Side-chain replacements in a minibinder against a phage protein

Our target is a phage protein, or possibly one domain of it: MKKKFTEDQAREIGEKLGIKWDKFDVDQFRRGMDVELEHGSRDALTNVTEDDPLVTGKIALAHLNEFPDYYDRLEKMEKEAEEFWGIEELKIK

We start from this 88-residue minibinder: GNPGADDFAEVQAAAYGYGYNLFLLMYEFTPAKIAYEDSGDVEKMERVVEGALRKYFPNLPDREVRRLIRLFREGRYREMLRILREAQ

The predicted pose of the binder on its target:
């Protein structure tokens, strides 16, 4: 099971990336970094981060700069895709 | 990064309005783009992009998948979105 980022780890990475915490707070960034860990060693085919915290943080920052509530929106879309996938995936394959 | 590229964040935001397939596709493109900018590994970036395309648009002909990978490498994200909207 992949290790979650602590608030202190996320703050350190965020400050290295120049985050000013004026649009989203450190916990939103920490949550985003946890979500982006799934693009690391969890799936070898799609592993683009190698669990590098700085690269992981860059991805989370890019998303949070687009929407400060990005990860709430992502969760909603994944839920909708899961409902659609249960129906359409069986038909499309 | 690439000053001639489309603004990826604008295309991601536009994709949000067009349904879960396009939004989730763009979500999976983000780490490929950023990791590529960091590492320069074109082959890994293109492999991730191809995998995401086949996951969310499994009926695309191979020719179209290769075209979309080229557009991604060139930063032509608005054209990719346009093509994929038509494929939905």
């Amino acid at each position: 099971m992949k290790k979650k980022f602590t608030e202190d780890q996320a703050r350190e990475i965020g400050e290295k990336l120049g985050i000013k915490w004026d649009k989203f707070d450190v916990d939103q960034f920490r949550r985003g970094m946890d979500v982006e860990l799934e693009h690391g060693s969890r799936d070898a085919l799609t592993n683009v981060t190698e669990d590098d915290p700085l690269v992981t943080g860059k991805i989370a920052l890019a998303h949070l700069n687009e929407f400060p509530d990005y990860y709430d929106r992502l969760e909603k879309m994944e839920k909708e895709a899961e409902e659609f996938w249960g129906i359409e995936e069986l038909k499309i394959k | 990064g690439n000053p001639g590229a489309d603004d990826f964040a604008e295309v991601q935001a536009a994709a949000y309005g067009y349904g879960y397939n396009l939004f989730l596709l763009m979500y999976e493109f983000t780490p490929a783009k950023i990791a590529y900018e960091d590492s320069g590994d074109v082959e890994k970036m293109e492999r991730v992009v191809e995998g995401a395309l086949r996951k969310y648009f499994p009926n695309l002909p191979d020719r179209e998948v290769r075209r979309l990978i080229r557009l991604f490498r060139e930063g032509r994200y608005r054209e990719m979105l346009r093509i994929l909207r038509e494929a939905q």

All structures and binding effects here are computed by a model, not measured.

In the first trial, the predicted outcome of Y27→T + P58→W is a loss of binding. Y27, on the binder's second helix, hydrogen-bonds to target E36 and H39 and lies against H63, Y70 and L74, while binder P58, in a loop, has no steady contact. The variant cannot be placed confidently. Losing the tyrosine ring is a likely cause, but the pair leaves that open.

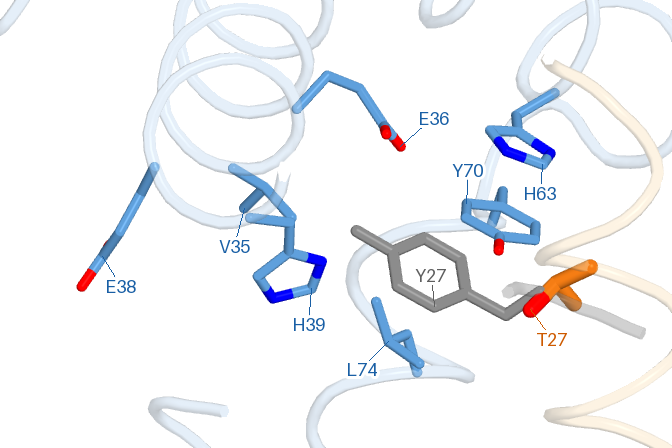
Binder Y27→T, with the old side chain gray, the new one orange, and target residues including E36, H39 and Y70 blue. Each close-up shows one of several predicted models, with close polar atoms joined by dashes; a bond that most other predictions lack is treated as absent in the text.

Next comes A13→F, on the first helix, and predicted affinity is maintained. The alanine only grazes target F67, whereas phenylalanine rests against it. Elsewhere, binder V48 loses contact with target T46. With no net gain, we keep the starting design.

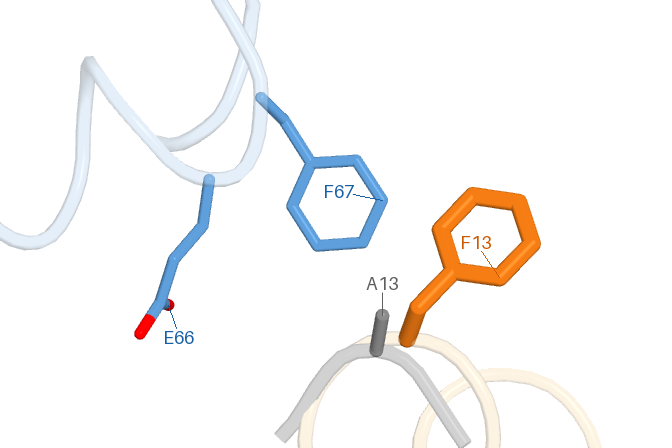
Binder A13→F beside target E66 and F67.

In the V48→F + P58→F variant, the modelled interaction is weakened. Binder V48, on the third helix, originally sits against target T46. A large ring may not fit there, but without a reliable pose we cannot separate that from the loop replacement.

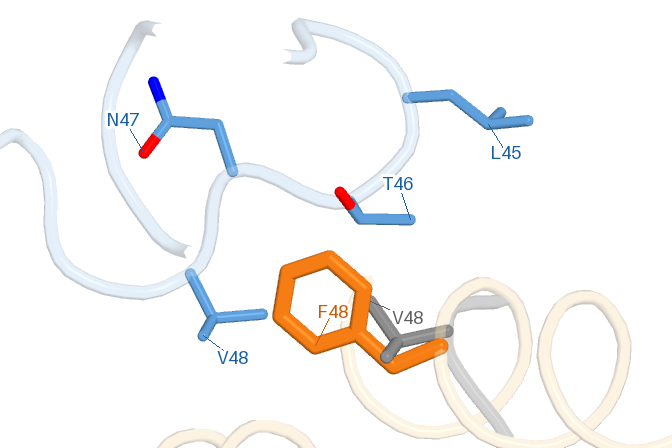
Binder V48→F, laid onto the earlier design's pose, near target L45, T46, N47 and V48.

As a result of Y16→H + V48→I, much predicted affinity is lost. Binder Y16 reaches from the first helix to target F67, R73 and M77, a surface the smaller, more polar histidine may cover poorly. The variant's placement is uncertain, and the isoleucine could also contribute.

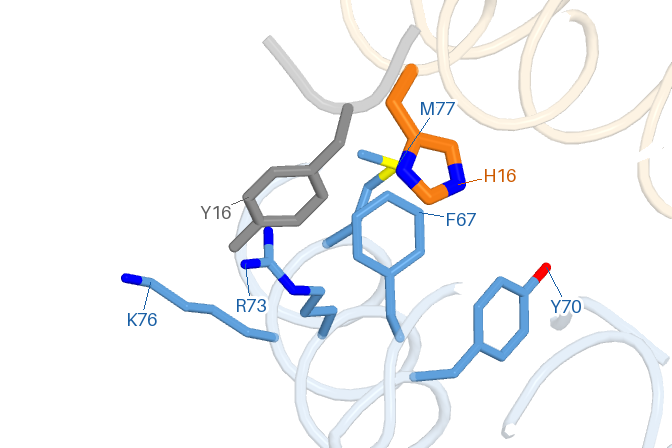
Binder Y16→H among target residues including F67, R73 and M77.

The computed outcome of K44→H is a loss. From the third helix, the lysine lies against target V48 and forms a salt bridge with E50. We get no dependable pose for the variant, but histidine, shorter and mostly uncharged, probably cannot do both jobs.

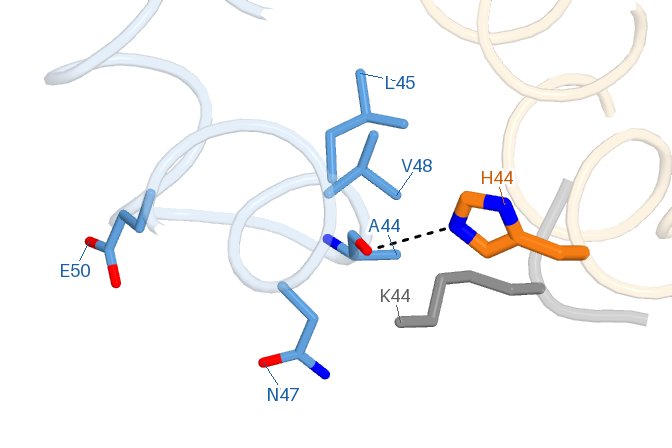
Binder K44→H near target L45, V48 and E50.

We turn to A13→M + P31→S, and predicted affinity worsens. Binder P31, in the second helix, touches target I59, a nonpolar neighbour that may suit serine less well. The new contacts are unresolved, so neither replacement can take the blame alone.

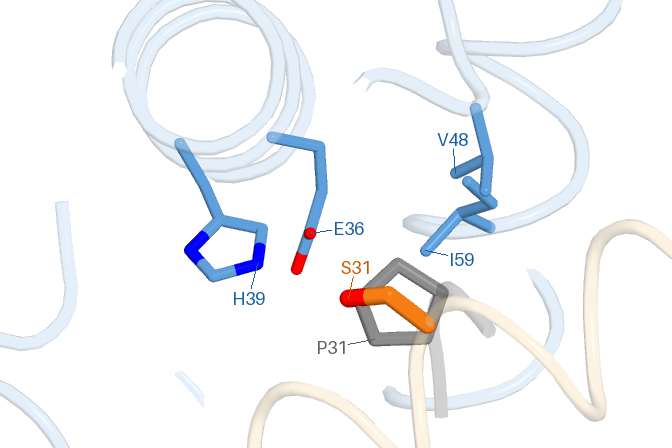
Binder P31→S with target E36, H39, V48 and I59.

In the A9→D variant, the predicted interaction is preserved. This first-helix alanine scarcely reaches target E66. Aspartate makes fuller contact but brings two negative charges together, and binder Q12 loses its contact with E66. These effects may cancel, and the start remains the best design so far.

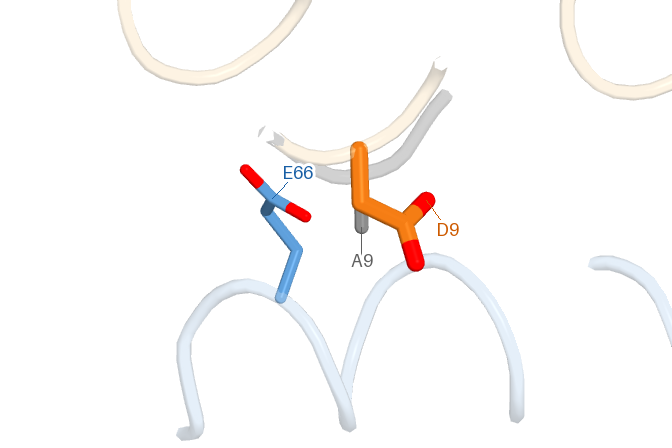
Binder A9→D beside target E66.

With Q12→H + Y20→P, predicted affinity is gained. On the first helix, H12 keeps glutamine's contact with target E66 and hydrogen bond to Y70, while adding a hydrogen bond to E66 and packing against Y70. On the second helix, Y20 lies against target A81 and F84, whereas proline meets M77, E80 and A81. Either replacement could supply the gain, and we carry both forward.

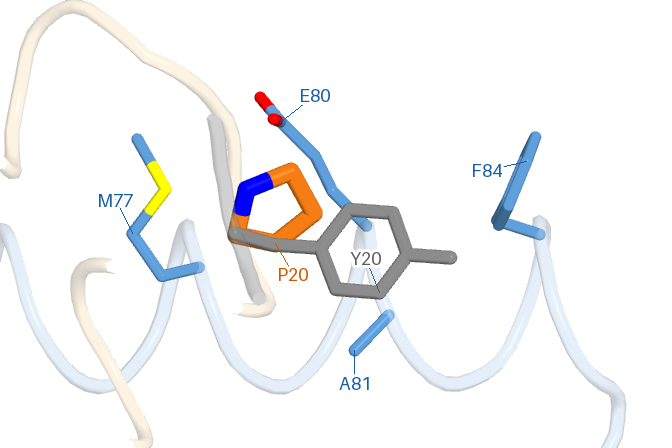
Binder Y20→P with target M77, E80, A81 and F84.

Against this new best design so far, the expected outcome of Y27→V + Y56→Q is a large loss. Binder Y27, which by now also hydrogen-bonds to target E38, gives way to a short side chain with no ring or hydroxyl. Binder Y56, on the third helix, has no steady contact, so suspicion falls on position 27, though no trustworthy pose emerges.

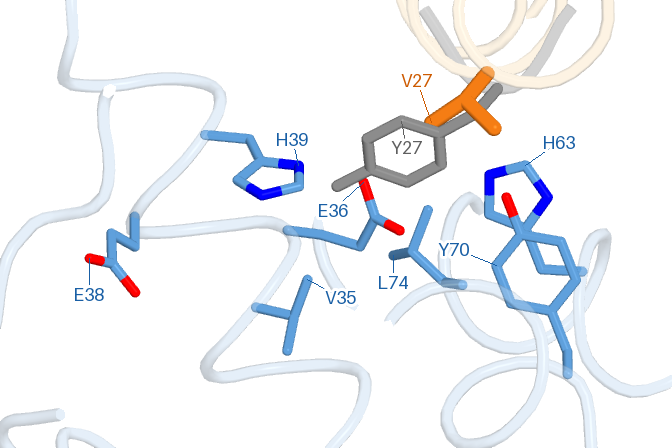
Binder Y27→V among target residues including E36, E38, H39 and H63.

We try Y27→N + T30→V, and computed affinity worsens sharply. Asparagine is polar but lacks tyrosine's reach. One helical turn along, valine removes the hydroxyl through which binder T30 bonds to target H63. Both could matter, but the model cannot settle on a bound arrangement.

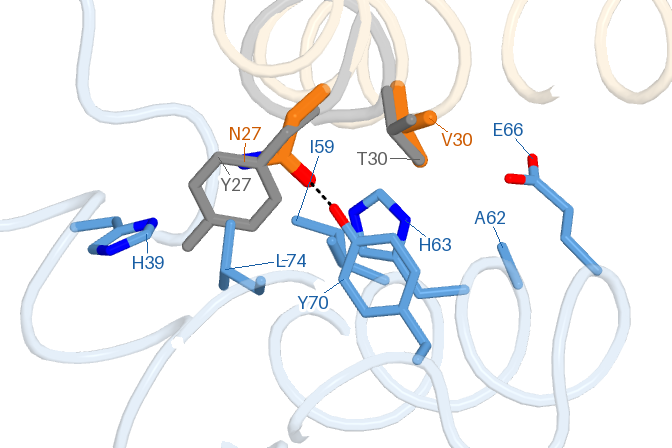
Binder Y27→N + T30→V near target H39, H63, Y70 and L74.

In the L24→E variant, the modelled interaction is greatly weakened. This second-helix leucine nestles against target M77 and E78. We have no reliable view of the glutamate, but a negative charge beside a methionine and another glutamate is plausibly costly.

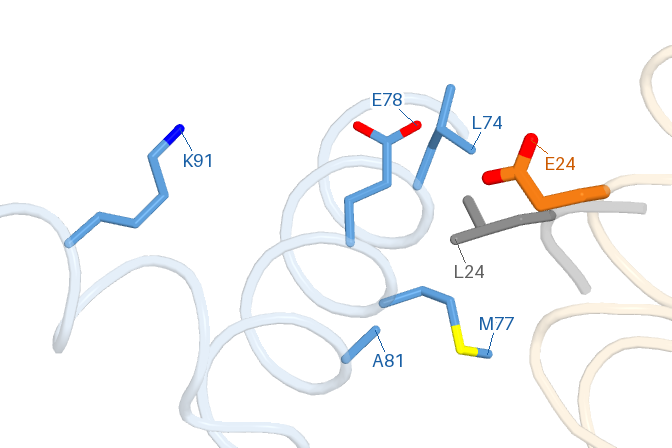
Binder L24→E near target L74, M77, E78 and A81.

As a result of Y27→E + I34→Q, a great deal of predicted affinity is lost. The first replacement swaps a ring for an acid near target E36 and E38. The second puts a polar group where binder I34, farther along the same helix, meets target K58 and I59. Either may be unfavorable, and the variant has no clear docking position.

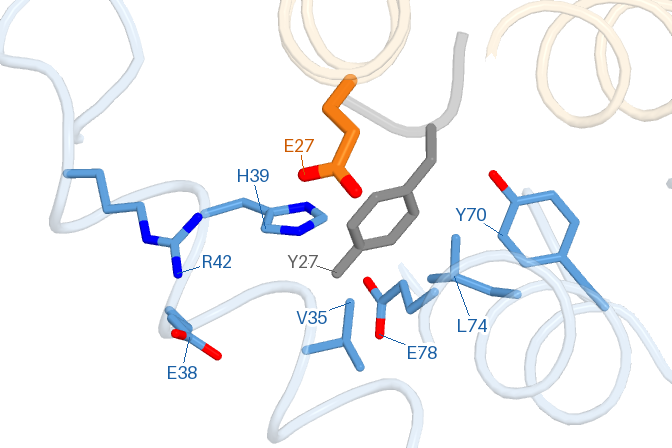
Binder Y27→E among target residues including E38, H39, Y70 and L74.

The predicted outcome of A9→Y + I34→Y is essentially no change. Binder Y9 adds target A62 to the existing E66 contact, while Y34 trades target K58 and I59 for V48 and V55. Possibly offsetting this, binder H12 and Y27 lose hydrogen bonds to target E66 and H39 respectively, and binder P31 leaves target I59. We keep neither replacement.

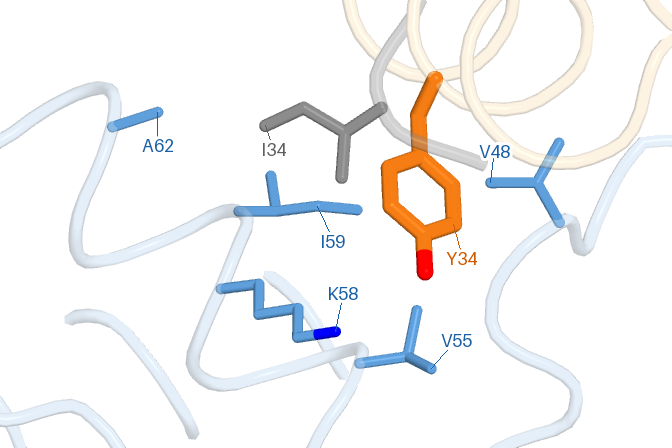
Binder I34→Y near target V48, V55, K58 and I59.

Now we take A13→R, and predicted affinity improves greatly. Where alanine touches only target F67, arginine lies along E66 and F67 and hydrogen-bonds to the backbone of N65 and E66. Since phenylalanine brings no gain here, a positive charge near E66 may matter more than bulk. Elsewhere, binder P58 meets target W85, and binder T30 loses its bond to target H63. R13 joins the best design so far.

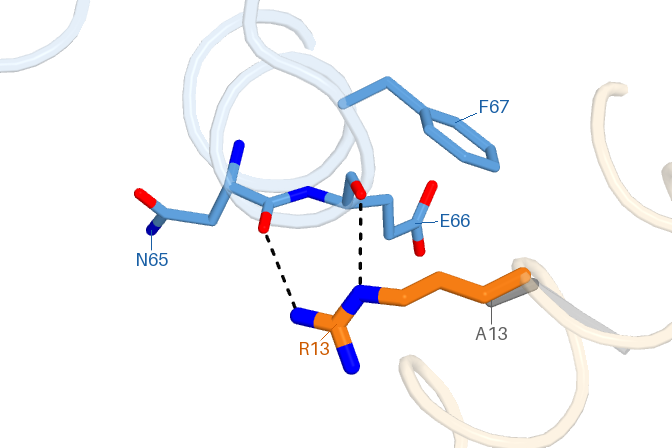
Binder A13→R with target N65, E66 and F67.

In the P20→E + R47→H variant, the computed interaction is weakened. Glutamate keeps proline's contact with target M77 but no longer packs against E80 and A81, and its charge sits near E80, suggesting repulsion. On the third helix, H47 loses arginine's faint touch on target L45. Binder N21 also lets go of target W85, and binder Y27 loses its bond to target E38, so the cost may be shared.

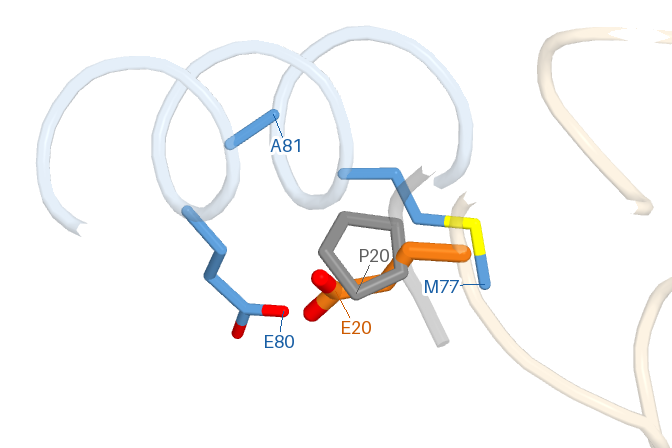
Binder P20→E with target M77, E80 and A81.

With R13→K + Y27→H, predicted affinity is neither gained nor lost. Lysine still lies along target E66 and F67 without arginine's backbone bonds, so those may be dispensable. Histidine gives up target E36, E38 and H39 but stays against H63, Y70 and L74 and hydrogen-bonds to Y70, hinting that a ring is what position 27 needs. Meanwhile, binder H12 loses its bond to target Y70, binder T30 regains its bond to target H63, and binder F23 reaches target F67. We stay with R13 and Y27.

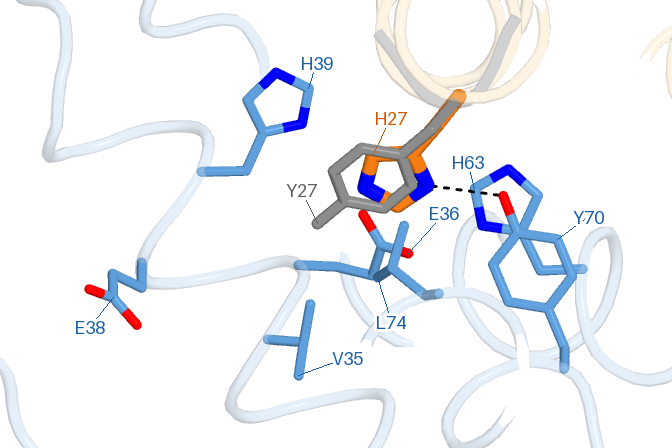
Binder Y27→H among target residues including H63, Y70 and L74.

The modelled outcome of S39→L + G51→K is an improvement. Neither original residue has a steady partner. Leucine, on the second helix, now makes nonpolar contact with target V55, and lysine, on the third, forms a salt bridge with target D43 and leans on T46. Binder Y27 releases target E38, binder E28 takes over its bond to target H39, binder T30 bonds to target H63, and binder P31 reaches target V48. We cannot divide the credit, and both replacements go forward.

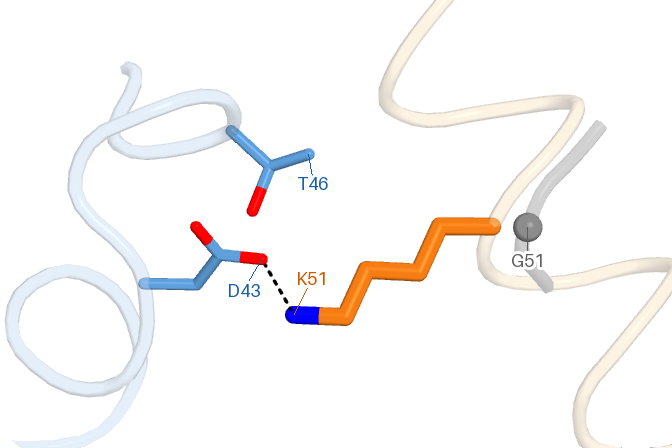
Binder G51→K with target D43 and T46.

We move to L39→A + R47→W, and expected affinity worsens. Alanine loses leucine's contact with target V55, while tryptophan touches target L45, as arginine already does in this design. Binder K44 and K51 also come away from target T46, so the shorter side chain at 39 may be only part of the explanation.

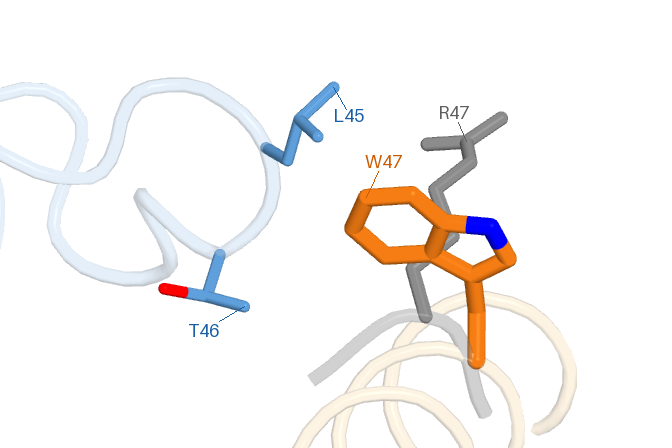
Binder R47→W with target L45 and T46.

The best design overall carries Q12→H + A13→R + Y20→P + S39→L + G51→K, has a confidently modelled interface, and is predicted to bind far better than the start: GNPGADDFAEVHRAAYGYGPNLFLLMYEFTPAKIAYEDLGDVEKMERVVEKALRKYFPNLPDREVRRLIRLFREGRYREMLRILREAQ

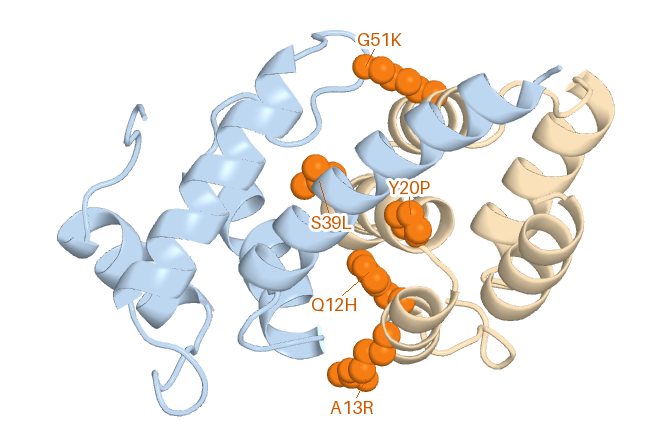
The whole final complex, with the target pale blue, the binder pale orange, and side chains that differ from the start as orange spheres.

So what does this target want? On the binder's first helix, the predictions favor a long, positive side chain at 13 beside target E66 and F67, the clearest gain from a single replacement. Alongside it, they favor hydrogen-bonding H12 and aromatic Y16. On the second helix, they favor compact P20, nonpolar L24, and a ring at 27 against target H63, Y70 and L74, with nonpolar residues at 31, 34 and 39 covering target V48, I59 and V55. On the third, they favor lysines at 44 and 51, opposite target E50 and D43. Several of these preferences rest on paired replacements and remain tentative.

The predictions argue against acids at binder positions 20, 24 and 27, all near target glutamates, and against giving up the ring at 27 or the lysine at 44. Simply adding aromatic bulk, as tried at 9, 13, 34, 47 and 48, brings no predicted advantage.